User: The target is toxin YafO from Pasteurellaceae, possibly one domain of it: MNIAHTRLFATHFDTESALFTFVNRFREWKENGEESSYYFGKDGFYSPIRSGLKHVHLVPIINLQAKNHWDRNWKIGSRRTSDTCLVYVEDNHDYLLISILPEPLAHAIAEQKEEKYRKTMAYFWQIAEQFFYYRNIIA

The starting design is a 67-residue minibinder: MTREEAELVLYRLILIAYFAGGREDPEAVARRIARRFLSRVSDPEIRRQIEEVLEELLEKYRRQKAQ

A model of the two together, with the target as the first chain:
Amino acid sequence: MNIAHTRLFATHFDTESALFTFVNRFREWKENGEESSYYFGKDGFYSPIRSGLKHVHLVPIINLQAKNHWDRNWKIGSRRTSDTCLVYVEDNHDYLLISILPEPLAHAIAEQKEEKYRKTMAYFWQIAEQFFYYRNIIA
Amino acid sequence: MTREEAELVLYRLILIAYFAGGREDPEAVARRIARRFLSRVSDPEIRRQIEEVLEELLEKYRRQKAQ
């Protein structure tokens, strides 16, 4: 299992230690199965399905109602959802971490109602294509 | 830096600190992270925007706690 990240993803972190910890929690999730991590929830492909571009819901911190719902679903083994996601690429057992999109940005980009969000989504598709087909990290 | 960009940066840092830390109180995490971030920002307008976003975020959190 190989887990890479974009330079964009690295800019989200104020220390290398924090980045390393996040990558390790992602590795644990993928090694131990979908229901094994408190931190990662509902996982799915972006549409249309190509180039391995996916998102996974992340534990909500600031929205207390969302966090309480997440914690309840964790305790009862139900699927956990939130409005915060990690955008990543999956190709077999190789992964590229692209970006974390908290609410409201995650919804805004997915809905693509403004030009800047459409450009952002197009850029994620380009990053996914380059990694999936060419093992090139362009971001 | 726009207000939206400041909010995004702060939300990401809080989330990441939660991944690295433990199950600390979200308000305590947010204040610690904002203080650390602000210590690296010299532009007064950016500092004011970050402080405003922090206080709005904490106000929303407290309102939800009261419900």
């Amino acid at each position: 299992m190989n887990i890479a990240h974009t330079r964009l993803f690295a800019t989200h972190f104020d220390t290398e230690s924090a980045l390393f910890t996040f990558v390790n929690r992602f590795r644990e999730w993928k090694e131990n199965g979908e229901e094994s991590s408190y931190y990662f929830g509902k996982d799915g492909f972006y549409s249309p399905i190509r180039s391995g571009l996916k998102h996974v819901h992340l534990v909500p911190i600031i929205n207390l109602q969302a966090k309480n719902h997440w914690d309840r679903n964790w305790k009862i083994g139900s699927r956990r959802t939130s409005d915060t996601c990690l955008v990543y690429v999956e190709d077999n057992h190789d992964y590229l971490l692209i970006s974390i999109l908290p609410e409201p940005l995650a919804h805004a980009i997915a809905e693509q109602k403004e030009e800047k969000y459409r450009k952002t989504m197009a850029y994620f598709w380009q990053i996914a294509e380059q990694f999936f087909y060419y093992r090139n990290i362009i971001a | 830096m726009t207000r939206e960009e400041a909010e995004l940066v702060l939300y990401r840092l809080i989330l990441i600190a939660y991944f690295a830390g433990g199950r600390e109180d979200p308000e305590a995490v947010a204040r610690r992270i904002a203080r650390r971030f602000l210590s690296r920002v010299s532009d007064p307008e950016i500092r004011r925007q970050i402080e405003e976003v922090l206080e709005e975020l904490l106000e929303k959190y407290r309102r939800q706690k009261a419900q």

How does it sit on the target?

Reply: Its first helix supplies most of the interface. Binder L8, R12 and I16 lie against a patch formed by target H12, F13, I100, P102 and L105, while binder Y18 and F19 sit around target V59. The second helix reaches target D14, and the third rests on target I62 and L64. All structures and binding changes here are computed predictions, not measurements.

User: What does F19I do?

Reply: Binder F19, in the first helix, touches target F22, R25, Y39, F40 and V59. The variant is predicted to bind better and becomes the baseline. Isoleucine keeps all of these but F40, including a backbone hydrogen bond to R25, and binder L15 gains target L58 and V59. A smaller hydrophobic side chain may let the helix settle closer.

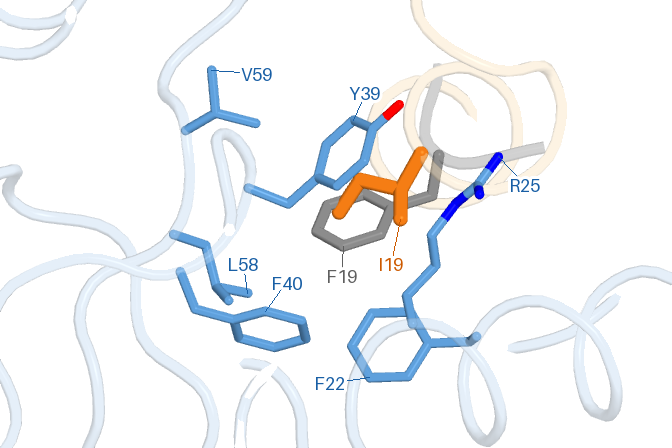
F19I is shown near target F22, R25 and Y39, with the old side chain gray, the new one orange and target residues blue. Each close-up shows one of several predicted models, with close polar atoms joined by dashes; the text counts only contacts that most of the models share.

User: What about R12M?

Reply: Binder R12 lies against target H12 and I100 and hydrogen-bonds to the I100 backbone. Predicted binding is far worse. No reliable pose emerges, but methionine's side chain cannot donate that bond, which may matter.

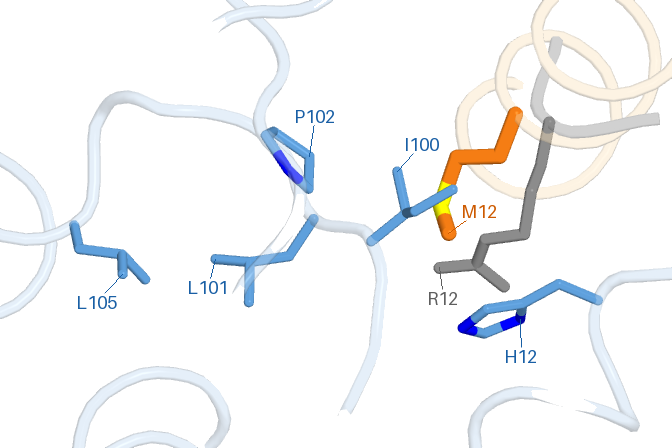
R12M is shown with target H12, I100 and P102.

User: And L8W together with R12S?

Reply: Binder L8 touches target P102 and L105, a turn away from the arginine. This pair is predicted to bind worse. Serine touches only target H12, while tryptophan adds target L101 and takes over the bond to the I100 backbone. That may partly replace the arginine, though the two effects cannot be separated.

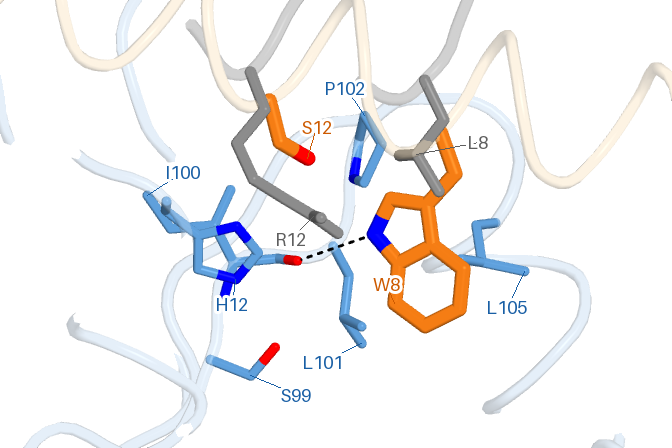
L8W and R12S appear beside target H12, I100, P102 and L105.

User: How does L8M fare?

Reply: It replaces the leucine resting on target P102 and L105. Predicted binding is about the same, so the baseline keeps leucine. Methionine touches the same residues, suggesting that either hydrophobic chain suits this spot.

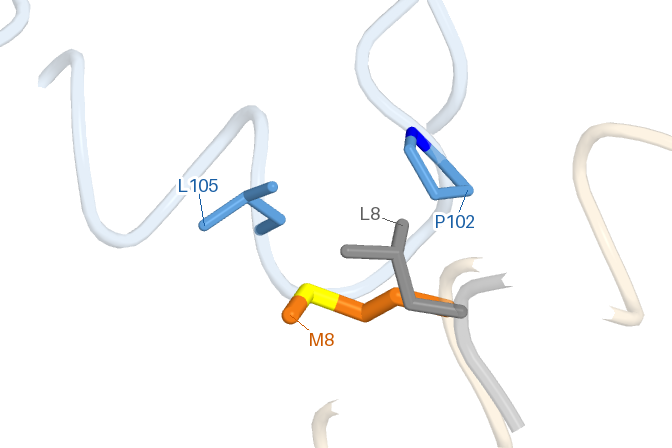
L8M is shown with target P102 and L105.

User: What happens with I14V?

Reply: Binder I14, in the first helix, leans on target I61. With valine, the design is expected to bind worse. The contact persists, but the shorter side chain probably fills the space less well.

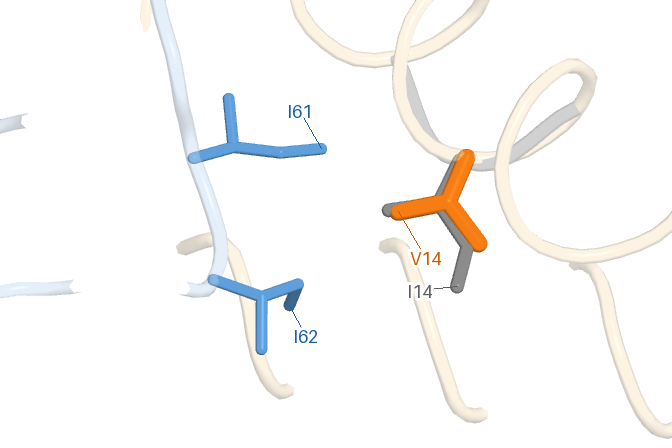
I14V appears beside target I61 and I62.

User: And R12K?

Reply: This replaces the arginine that meets target H12 and I100. The variant is predicted to bind far worse and has no dependable pose. Positive charge alone seems insufficient, perhaps because lysine lacks arginine's flat array of hydrogen-bond donors.

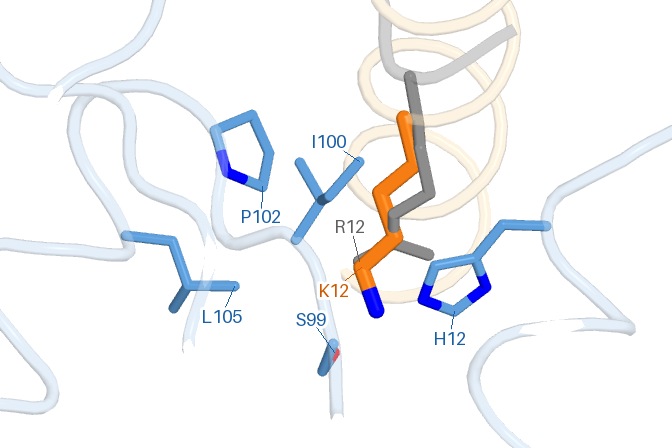
R12K is shown near target H12, I100 and P102.

User: What does L13N do?

Reply: Binder L13, in the first helix, sits against target D14. Modelled binding is better, and the mutation joins F19I in the baseline. Asparagine only grazes target H12 and D14, while binder R32 gains a salt bridge to that aspartate and binder I33 also reaches it. Removing a greasy side chain may open the charge to more suitable partners.

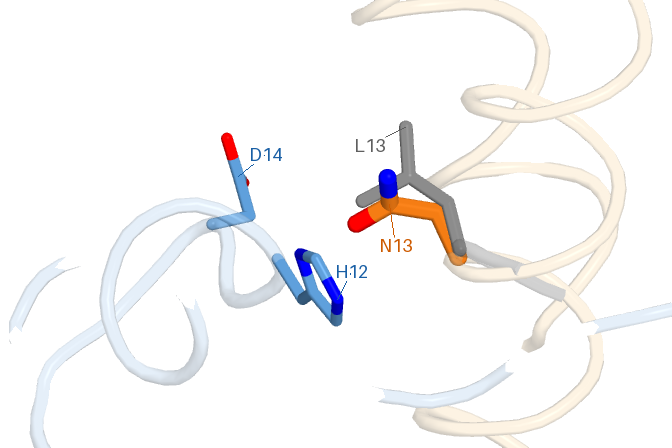
L13N is shown with target H12 and D14.

User: What about R36L with I50V?

Reply: Binder R36, in the second helix, forms a salt bridge with target D14, while binder I50, in the third, has no lasting target contact. Together the mutations are predicted to bind better, and both enter the baseline. Neither new residue holds a target contact, but binder E4 gains a salt bridge to target K116, and binder Y18 a hydrogen bond to target K67. The effect may be indirect, and neither mutation can be credited alone.

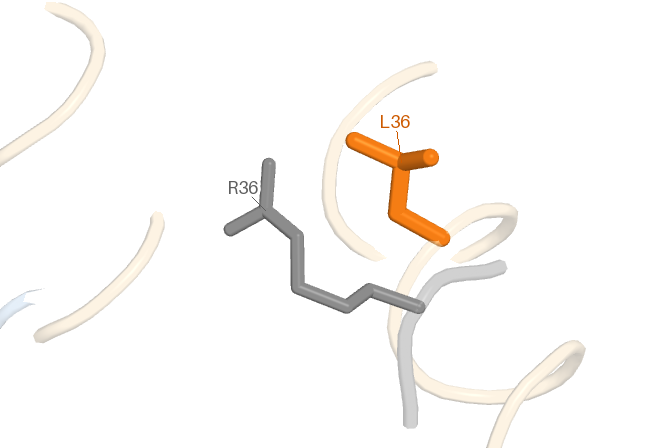
R36L is shown with the old binder laid onto the new pose and no target residue close enough to draw.

User: How does R12M fare on this baseline?

Reply: Binder R12 now touches target H12, I100 and P102, hydrogen-bonding to the histidine and the I100 backbone. Once more the prediction is far worse binding, without a trustworthy pose. The other mutations apparently cannot make up for losing arginine.

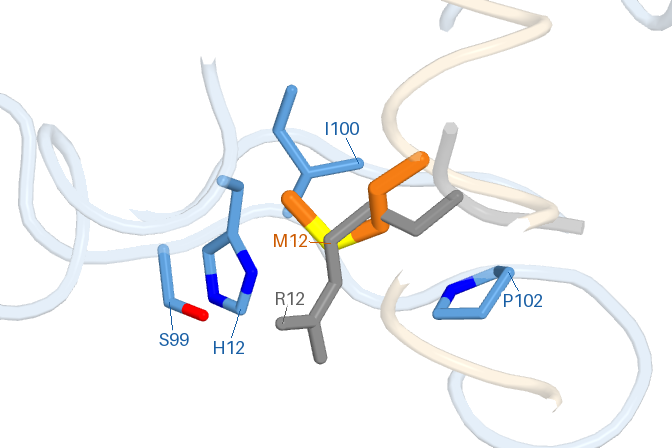
R12M appears with target H12, S99, I100 and P102.

User: And L8E with A20G?

Reply: Binder L8 covers target P102 and L105, and binder A20, ending the first helix, brushes target T21 and R25. This variant is expected to bind far worse. Its placement is too uncertain to read contacts from. A charge on a hydrophobic patch, a helix loosened by glycine, or both could be responsible.

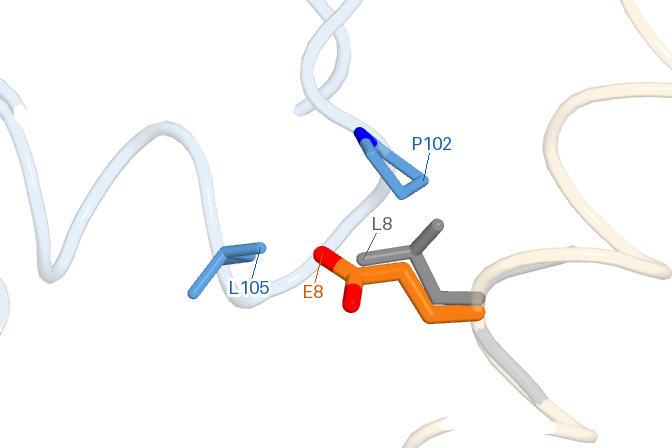
L8E is shown beside target P102 and L105.

User: What do E4S and K60M do together?

Reply: Binder E4, early in the first helix, pairs with target K116, while binder K60, in the third, skims target I62. Binding is predicted to be far worse. Neither replacement keeps a steady contact, and binder R12 loses its bond to target I100. The missing salt bridge is a plausible cause, but it is not isolated here.

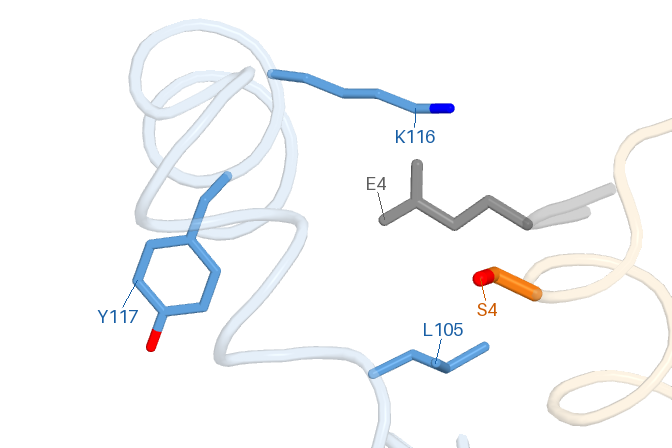
E4S appears near target L105, K116 and Y117.

User: What about A20G alone?

Reply: The alanine makes only glancing contact with target T21 and R25. Replacing it gives far worse computed binding. Glycine gains a backbone hydrogen bond to target R25, but the salt bridge from binder E4 to target K116 disappears. The local contacts do not explain the drop, though alanine may steady the helix end.

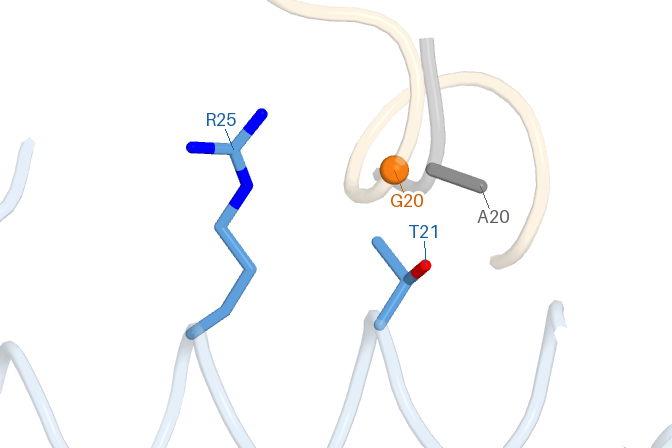
A20G is shown with target T21 and R25.

User: And Y11K?

Reply: Binder Y11, in the first helix, rests on target I62. The lysine variant is predicted to bind far worse. It hydrogen-bonds to the backbone of target E103 instead, while binder E4 and Y18 lose their bonds to target K116 and K67. The new bond probably cannot replace the ring's packing.

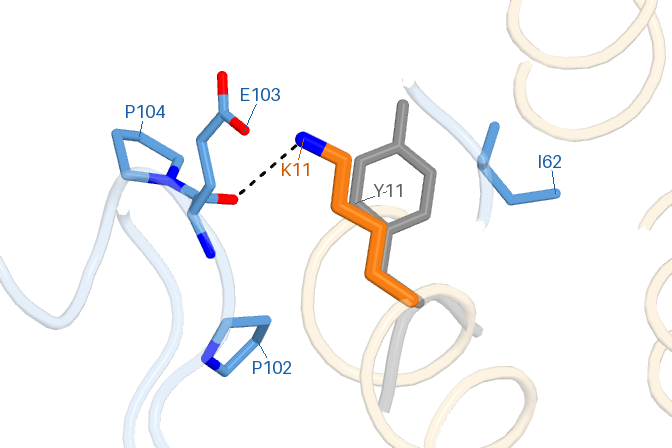
Y11K appears with target I62, P102 and E103.

User: What happens with I16A?

Reply: Binder I16 touches target H12, F13 and I100. Predicted binding is essentially unchanged, and the baseline keeps isoleucine. Alanine loses target I100, as does the hydrogen bond from binder R12, but binder I19 gains target L58 and V59. These shifts may offset one another, so that bond alone is unlikely to explain arginine's importance.

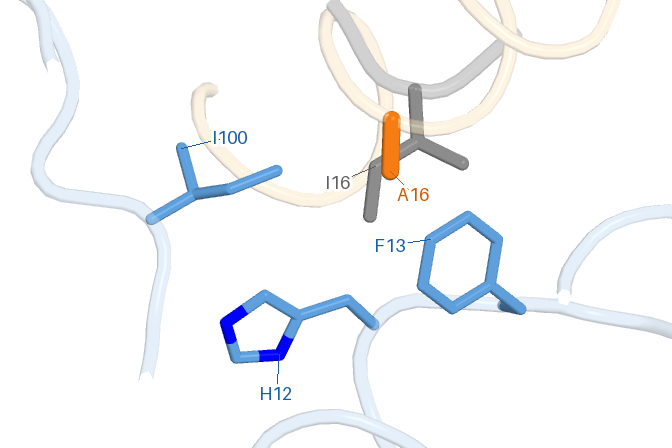
I16A is shown near target H12, F13 and I100.

User: How about L8Q with R40L?

Reply: Binder L8 lies on target P102 and L105, and binder R40, in the second helix, now forms the salt bridge to target D14. The pair is modelled as binding far worse. Glutamine keeps both neighbours, whereas the new leucine has no stable target contact. Either added polarity on the hydrophobic patch or the lost charge pair could contribute.

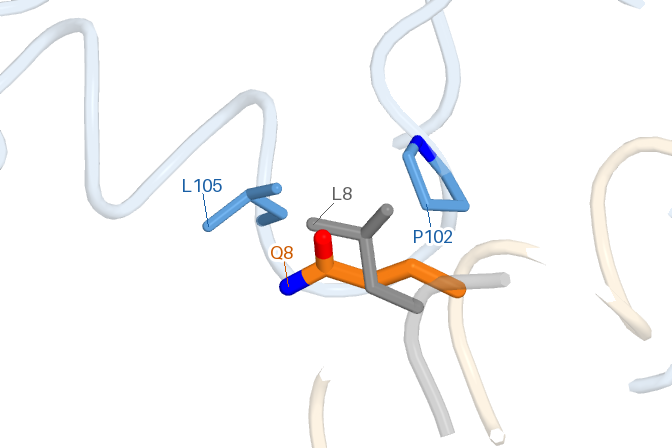
L8Q appears beside target P102 and L105.

User: And R40E?

Reply: This reverses the charge of the binder residue paired with target D14. Far worse binding is predicted. Glutamate makes no lasting target contact, and binder E4 and R12 lose their bonds to target K116 and I100. Losing the salt bridge, perhaps with added repulsion, may shift the whole binder.

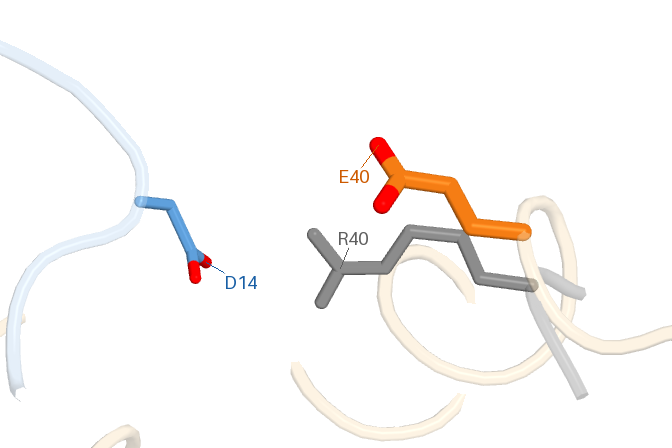
R40E is shown with target D14.

User: Which design is best overall?

Reply: The baseline carrying L13N, F19I, R36L and I50V, which has a confidently modelled interface and is predicted to bind far better than the start: MTREEAELVLYRNILIAYIAGGREDPEAVARRIARLFLSRVSDPEIRRQVEEVLEELLEKYRRQKAQ

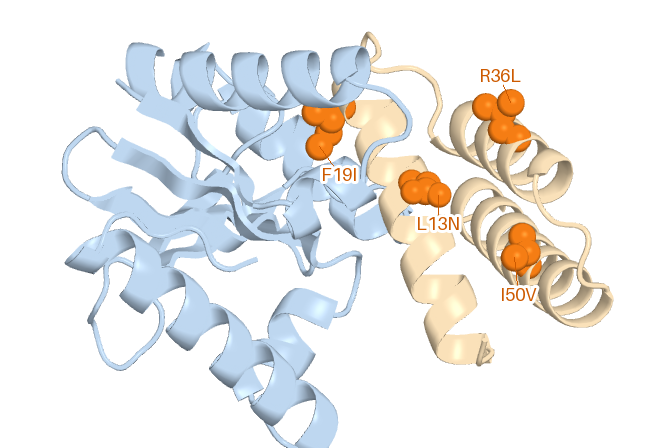
The whole final complex shows the target in pale blue, the binder in pale orange and side chains that differ from the start as orange spheres.

User: What does this target want from a binder?

Reply: The predictions favor a largely hydrophobic first helix with an arginine, binder R12, facing target H12 and I100. Around it they favor leucine or methionine at binder position 8 for target P102 and L105, tyrosine at 11 for target I62, isoleucine at 14 for target I61, and isoleucine over phenylalanine at 19 for target F22 and Y39. Position 16 tolerates alanine. Binder L15, Y18 and the third helix's contacts with target L64 also carry the interface, though no variant probes them.

Near target D14, the predictions favor asparagine over leucine at binder position 13 and arginine at 40. Binder E4 opposite target K116 is probably worth keeping too. They argue against replacing binder R12, even with lysine, shortening I14, or placing lysine at 11, glycine at 20 or glutamate at 40. Polar residues at 8 also look unfavorable, though they appear only alongside other mutations.